Mutational analysis of a nanobody against a Cytophagales SRPBCC domain-containing protein

The site on this target, an SRPBCC domain-containing protein from Cytophagales, mixes methionines and aromatic rings with glutamates and polar amides across helices, strands and loops. A binder must cover the nonpolar groups while compensating the polar ones for any water it displaces. All structures, and all gains, losses or neutral effects described here, are computed estimates rather than measurements.

Target sequence: MKTTDDIEKRTLTITRTFDVPRALAWDAWTQPEHIAKWWGPKGMKVSIRKHDFREGGEWEYSMPMPNGQEFMSFGKYSRIVKPELIETSANFVPMTEGVTIVATFADKGDKTDFVFKVIHPTEAYCKQQEDMGFFNGWGSVFEGLSKYLLTLV

Starting nanobody (VHH): QVQLVESGGGLVQAGGSLRLSCAASGRTSRINRMGWFRQAPGKERESVAAILLIIGRTHYADSVKGRFTISRDNSKNTVYLQMNSLKPEDTAVYYCAATVPRKGNIFYYDVYWGQGTQVTVSS

Structure prediction before any mutation:
Amino acid sequence: MKTTDDIEKRTLTITRTFDVPRALAWDAWTQPEHIAKWWGPKGMKVSIRKHDFREGGEWEYSMPMPNGQEFMSFGKYSRIVKPELIETSANFVPMTEGVTIVATFADKGDKTDFVFKVIHPTEAYCKQQEDMGFFNGWGSVFEGLSKYLLTLV
Amino acid sequence: QVQLVESGGGLVQAGGSLRLSCAASGRTSRINRMGWFRQAPGKERESVAAILLIIGRTHYADSVKGRFTISRDNSKNTVYLQMNSLKPEDTAVYYCAATVPRKGNIFYYDVYWGQGTQVTVSS
Repeated sequence: MKTTDDIEKRTLTITRTFDVPRALAWDAWTQPEHIAKWWGPKGMKVSIRKHDFREGGEWEYSMPMPNGQEFMSFGKYSRIVKPELIETSANFVPMTEGVTIVATFADKGDKTDFVFKVIHPTEAYCKQQEDMGFFNGWGSVFEGLSKYLLTLV
Repeated sequence: QVQLVESGGGLVQAGGSLRLSCAASGRTSRINRMGWFRQAPGKERESVAAILLIIGRTHYADSVKGRFTISRDNSKNTVYLQMNSLKPEDTAVYYCAATVPRKGNIFYYDVYWGQGTQVTVSS
């Protein structure tokens, strides 16, 4: 499909298997008390400014960085299929703006197959974000999420 | 490794216009975002406008929406701030800033600053 091929050229994907049931992984992604624990570098205080978890609802988290800068994460949920799919617009100011996140959670019994797709507005932006360290940055976040999830079992 | 030079500041009557320029030099190819900040005496530095260079997306503080426009030249090494309908409250030192990713991690960056240009709006 031409539309599918175009989207693939501007999508960066991370996959992970979490050693927890899907319901727990879903809760960690959707409950603000959990999000505050894994969203961002260890030891940094994440502030949940908005968390309206419904289609059309807005989310906004802020995180002070060690260099005195502030990192702002925000977006609007466009599609929610509980407990398997979240789609949202997303911005991670000042580094990433105008992307769409599609997070999916597949049930594997006592494990969860997690797919994190970030669709960029253009192929050039997608390439630039990869070159800026998309995989290293988000990879570290999901290593932290994996560790956090294990504290919940 | 990035130098920023602002120009275009000055004294202007309320209701007037000014156009600020910020020219970037050095290792400019890795600049992700450029923007304008301002600081009035006794106040914290605040964001005014920003542009994400690759896709051209812009942002503005609520206090300047509809009056200020950020833009860039074709090279993406110079950004402009067109300031219309200026008010005394816009009086501040205006700083250009550029965000540059660091060490291949999308969440770590450096910010480079210009030396600032004074804008004074008299009533």

Numbering runs sequentially along each chain, not by an antibody scheme, and residues belong to the binder unless identified as the target's. Each design is made from and compared with the working design, the best so far, which is initially the starting nanobody.

Design 1. As a result of I55->T in CDR2 and P101->H and F107->L in CDR3, predicted affinity decreases. F107 lies against target F71, G137, W138 and V141, whereas leucine reaches only target P41 and G137, suggesting that it underfills an aromatic pocket. T55 still meets target Y125. H101 gains a hydrogen bond to target Q128, but N32 loses its own. The mutations are discarded.

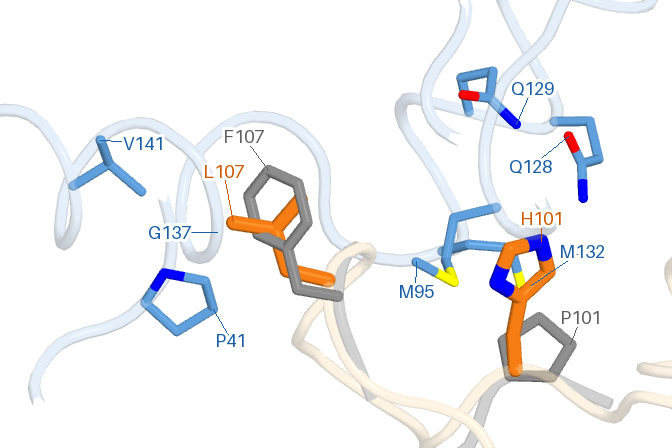
F107->L and P101->H near target P41, Q128, G137 and V141, with old side chains gray, new ones orange and target residues blue. These views use one predicted model apiece and draw its polar contacts as dashes; the text follows the consensus of the predictions, so the two can differ.

Design 2. The variant with I55->F and R57->Q in CDR2 and G104->M in CDR3 has lower predicted affinity. F55 adds target P121 to its contact with target Y125, and M104 preserves the main-chain hydrogen bond to target N136. The shorter, neutral Q57 loses arginine's hydrogen bond to target N91, a possible source of the decline. The working design stands.

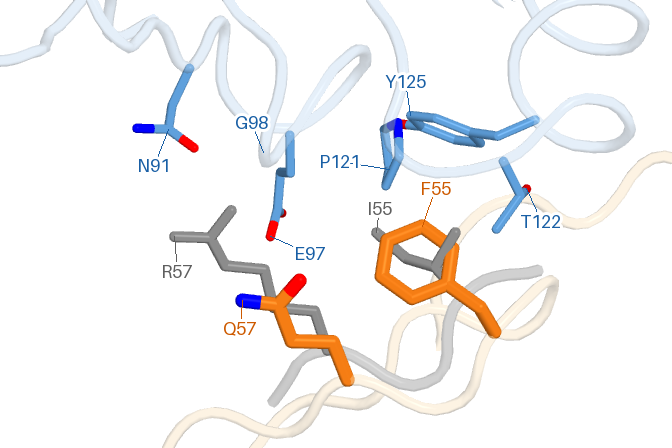
I55->F and R57->Q with target N91, E97, P121 and Y125.

Design 3. For P101->I and I106->W, both in CDR3, the computed result is weaker binding. I101 covers target M95 and M132 as proline does. W106 reaches further aromatic residues, target F71, F92 and W138, but gives up the backbone hydrogen bonds to target M132 and G133. The bulky ring may displace the loop, since Y109 also leaves target F71. Neither mutation is kept.

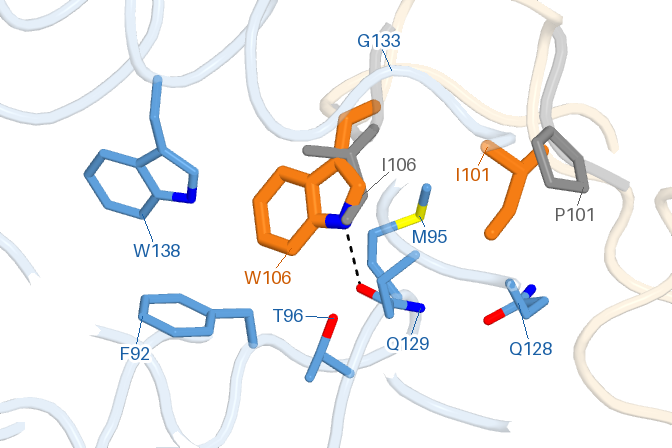
I106->W and P101->I with target F92, M95, G133 and W138.

Design 4. With I55->G in CDR2 and T99->I in CDR3, modelled affinity falls. Glycine has no side chain to rest on target Y125 and may loosen the loop, although neighbouring I54 gains target A124. I99 meets target P94 just as threonine does, so its extra bulk finds no new partner. Both mutations are dropped.

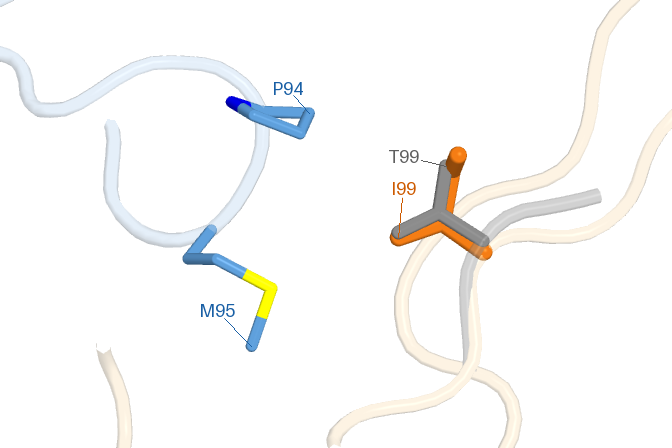
T99->I beside target P94 and M95.

Design 5. The variant carrying I55->D in CDR2 and V111->K in CDR3 has higher predicted affinity. Both positions exchange a hydrophobic side chain for a charged one and now only graze their partners, target Y125 and Q69 respectively. Nearby, R57 and Y109 gain hydrogen bonds to the backbone of target E97 and E70 respectively. These may outweigh the loss of N32's bonds to target P94 and Q128 and of H59's packing against target E97. This becomes the working design.

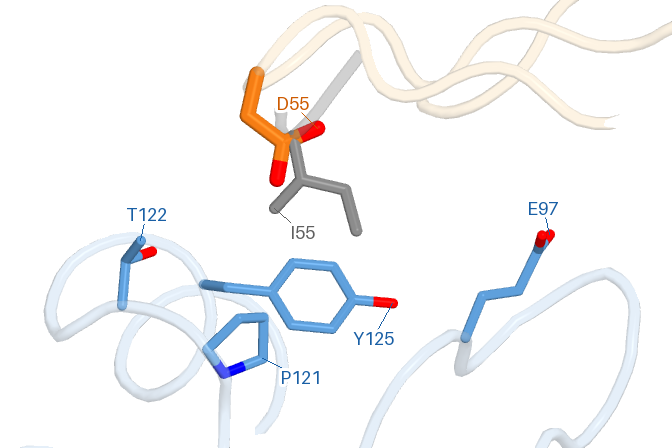
I55->D with target E97, P121 and Y125.

Design 6. Computation for R33->A in CDR1, L52->R in CDR2 and N105->S in CDR3 gives much weaker binding. Alanine removes the salt bridge to target E97 and the contact with target P94. R52 does not replace that charge pair, settling against target Y125 instead. S105 loses the backbone bond to target M132, and R57 its bond to target E97. The loss of several polar anchors plausibly explains the drop, and nothing is retained.

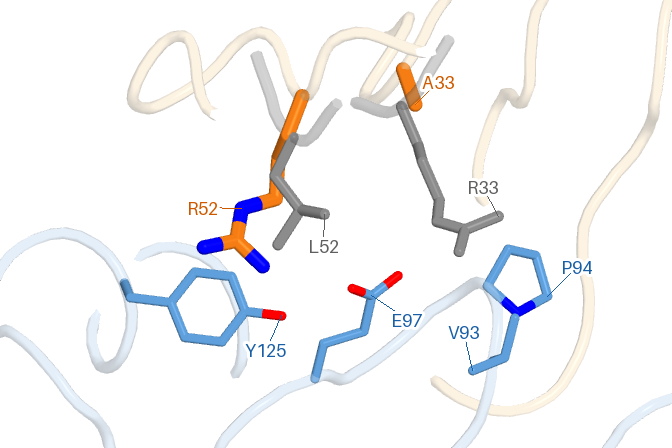
L52->R and R33->A with target P94, E97 and Y125.

Design 7. As a result of I54->L in CDR2 and T99->V and R102->E in CDR3, predicted affinity increases. L54 covers the same helical patch, target A124, Y125 and Q128. V99 replaces a hydroxyl with a methyl, which may better suit the nonpolar ring of target P94. R102 only brushes the target, and E102 makes no lasting contact. Elsewhere, H59 and Y109 regain packing against target E97 and F71 respectively. No single cause stands out, and all three mutations enter the working design.

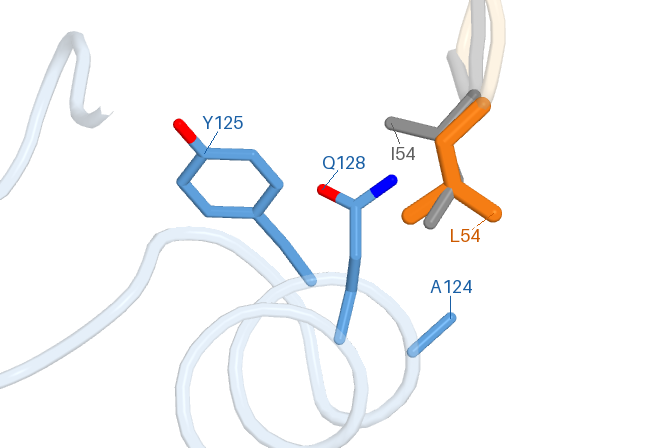
I54->L beside target A124, Y125 and Q128.

Design 8. The variant with N32->G in CDR1 and F107->V in CDR3 has far lower predicted affinity. No reliable bound structure emerges, so its contacts are unknown. Because N32 touches the target only lightly in the working design, the likelier cause is removal of the F107 ring from target F71, W138 and V141. The working design is unchanged.

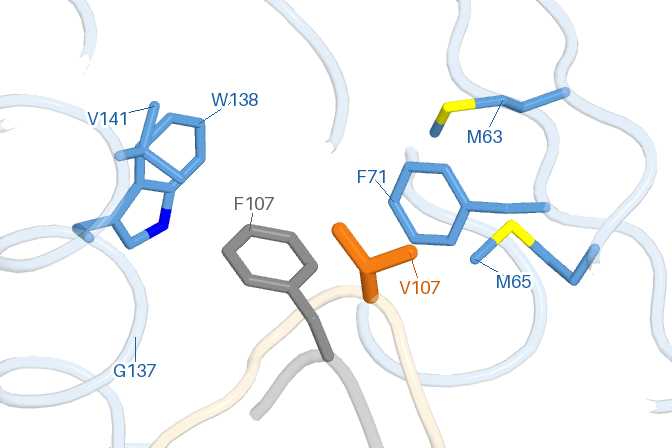
F107->V with target F71, G137, W138 and V141.

Design 9. For N32->R in CDR1, R57->V in CDR2 and I106->W in CDR3, computed binding is much weaker. R32 merely skims target Q128. V57 loses both the hydrogen bond to the target E97 backbone and the contact with target Y125. W106 again spreads over more target residues, but the backbone bond to target G133 disappears, and Y109 again leaves target F71. Broader contact apparently need not mean better fit, and the mutations are discarded.

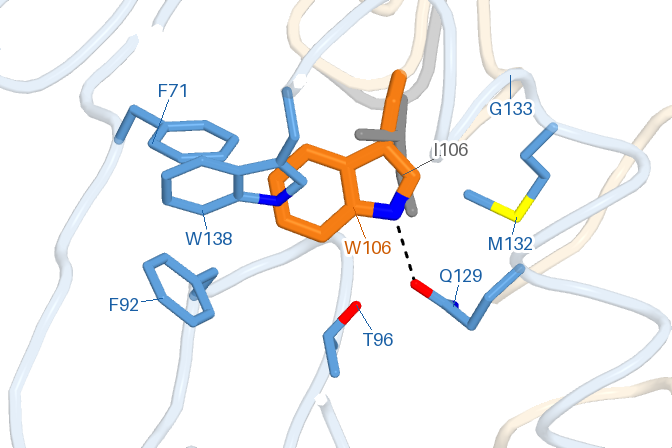
I106->W with target F71, F92, M132, G133 and W138.

Design 10. With R33->K in CDR1, D55->H in CDR2 and F107->I in CDR3, modelled affinity falls sharply. The binder cannot be placed on the target with confidence, so any explanation rests on the former contacts. Lysine keeps the charge but may not reproduce arginine's geometry at target E97, and isoleucine offers no ring to target F71 and W138. D55 has little direct contact to lose. None is carried forward.

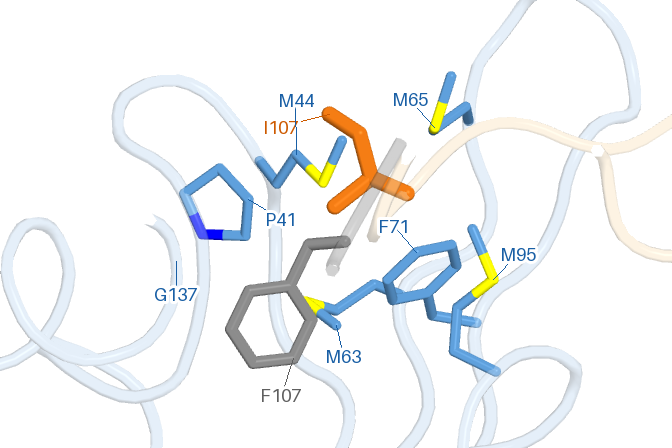
F107->I with target P41, M65, F71 and G137.

Design 11. The variant combining R33->F in CDR1, D55->Y in CDR2 and Y109->H in CDR3 has much lower predicted affinity. F33 still rests on target P94 but cannot form the salt bridge to target E97. The smaller H109 retains target Q69 and M95 while losing target F71, P94 and the backbone bond to target E70. R57 also loses its bond to target E97. New packing of Y55 against target P121 and Y125 apparently cannot compensate, and the working design stands.

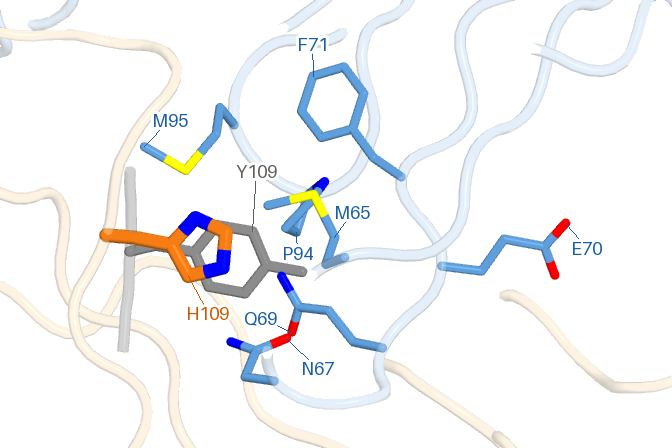
Y109->H with target Q69, E70, F71, P94 and M95.

Design 12. Computation for L52->P and L54->M in CDR2 and Y108->D in CDR3 gives far weaker binding. M54 keeps leucine's partners, but P52 leaves target Y125 and scarcely reaches target E97. Proline may also distort CDR2, as R57 loses its bond to the target backbone. D108 largely gives up target M65, a nonpolar side chain poorly suited to a carboxylate. The mutations are dropped.

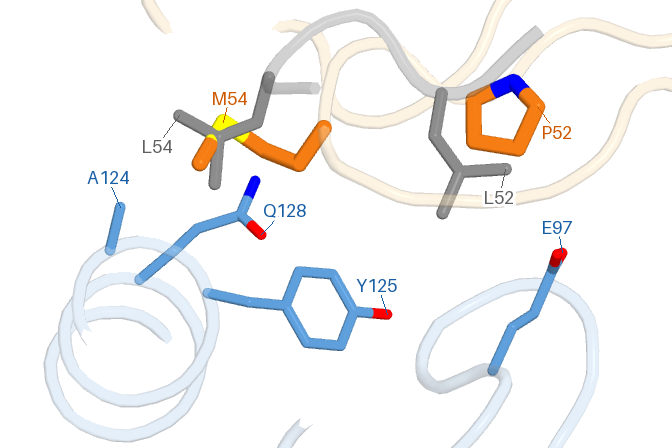
L54->M and L52->P with target E97, A124, Y125 and Q128.

Design 13. As a result of R33->Q in CDR1 and R57->S in CDR2, predicted affinity decreases greatly. The modelled complex is too uncertain to assign contacts. In the working design both arginines engage target E97, one through a salt bridge and the other through its backbone, so shorter neutral residues probably release this anchor. Both arginines stay.

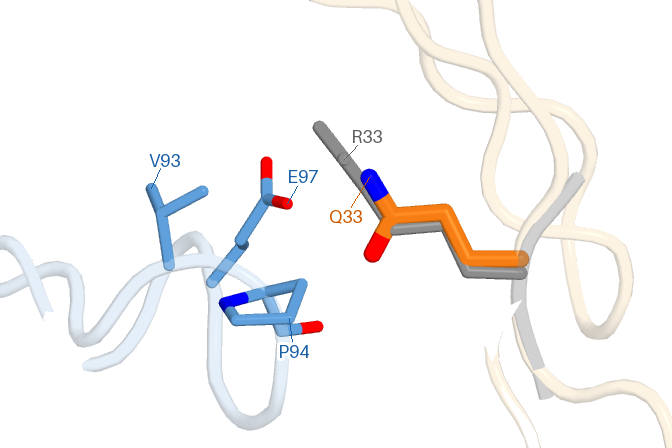
R33->Q with target V93, P94 and E97.

Design 14. The variant with N32->L in CDR1, H59->Y in CDR2 and K103->P in CDR3 has higher predicted affinity. Where asparagine makes only glancing contact, L32 settles against target M95 and M132, a hydrophobic match that may account for the gain. Y59 lies against target E97 without histidine's hydrogen bond. Position 103 has no persistent contact before or after, though proline could stiffen the loop. All three join the working design.

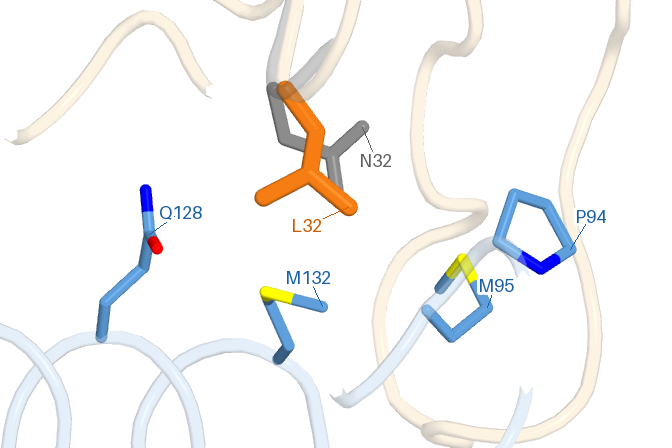
N32->L with target P94, M95, Q128 and M132.

Design 15. For L52->N in CDR2 and G104->F and I106->V in CDR3, computed binding is much weaker. N52 loses leucine's packing against target E97, while R57 and Y59 lose theirs against target Y125 and E97. F104 keeps the backbone bond to target N136, but its ring adds no contact. The shorter V106 preserves its backbone bonds yet no longer reaches target Q129, and Y108 leaves target M65. Both loops appear to loosen, and nothing is kept.

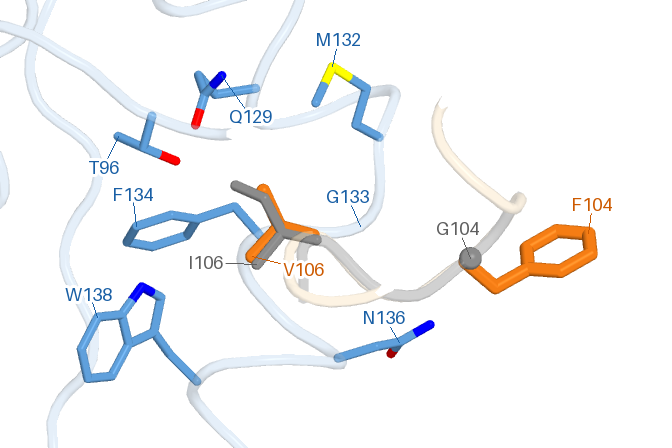
I106->V and G104->F with target Q129, M132, G133 and N136.

Design 16. With L52->R in CDR2 and V99->I in CDR3, modelled affinity falls. R52 bonds to the backbone of target E97 and lies against target Y125, exactly the contacts that R57 now loses. One arginine thus seems to displace the other at the cost of leucine's packing. I99 again reaches only target P94. The working design is unchanged.

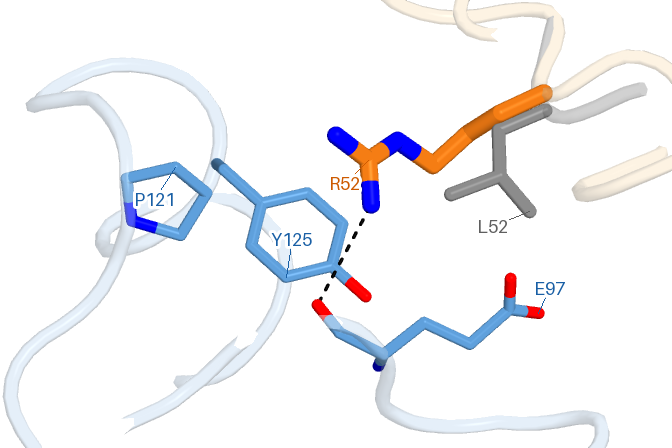
L52->R with target E97, P121 and Y125.

Design 17. The variant carrying R33->Y in CDR1, L54->Q in CDR2 and Y109->L in CDR3 has far lower predicted affinity. No trustworthy binding geometry is obtained. On chemical grounds, Y33 cannot form a salt bridge with target E97, L109 lacks a side-chain group to hydrogen-bond to target Q69, and Q54 offers less nonpolar surface to target A124 and Y125. The mutations are discarded.

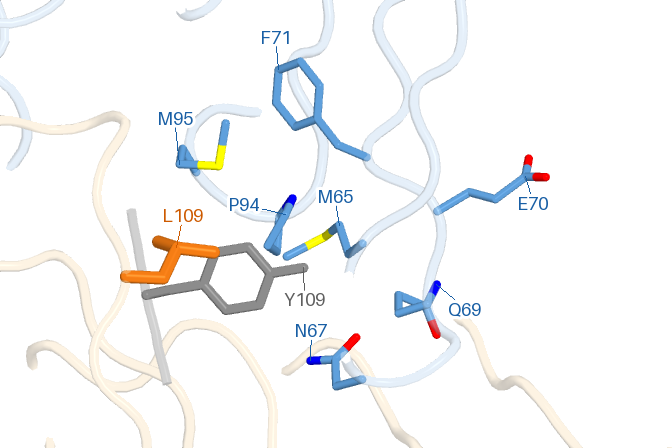
Y109->L with target Q69, F71, P94 and M95.

The best design overall is design 14, which carries N32->L, I54->L, I55->D, H59->Y, T99->V, R102->E, K103->P and V111->K. Its interface is modelled with confidence, and its predicted binding is far stronger than that of the starting nanobody.

Final sequence: QVQLVESGGGLVQAGGSLRLSCAASGRTSRILRMGWFRQAPGKERESVAAILLLDGRTYYADSVKGRFTISRDNSKNTVYLQMNSLKPEDTAVYYCAAVVPEPGNIFYYDKYWGQGTQVTVSS

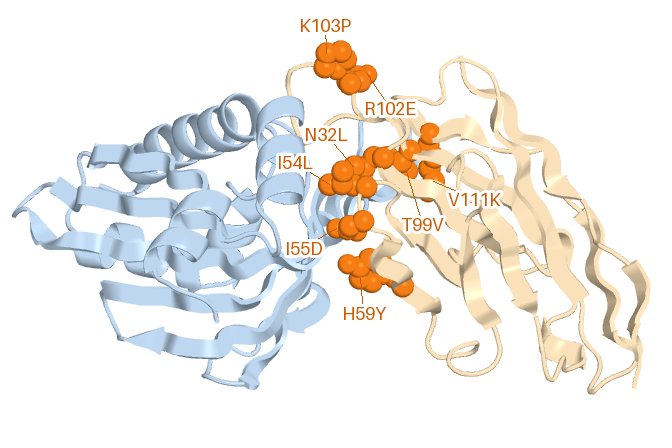
The whole final complex, with the target pale blue, the binder pale orange and side chains that differ from the start as orange spheres.

Because the mutations come in groups, preferences at individual positions are inferences. The predictions favor a polar anchor on target E97, with R33 supplying the salt bridge, R57 bonding to the backbone, and L52 and Y59 packed alongside. They also favor a closely fitted hydrophobic CDR3. Aromatic F107 sits against target F71 and W138, Y108 covers target M65, and Y109 spans target Q69, F71, P94 and M95. Isoleucine appears the best size tested at 106, where the main chain of residues 104 to 106 bonds to target M132, G133 and N136.

Around this core, the predictions favor moderate aliphatic side chains, namely leucine at 32 and 54 and valine at 99, and they accept charge at the peripheral positions 55, 102 and 111. They disfavor replacing either anchoring arginine, placing a polar residue or proline at 52, removing the ring at 107, shrinking the tyrosines at 108 and 109, and adding bulk at 106 at the expense of backbone hydrogen bonds.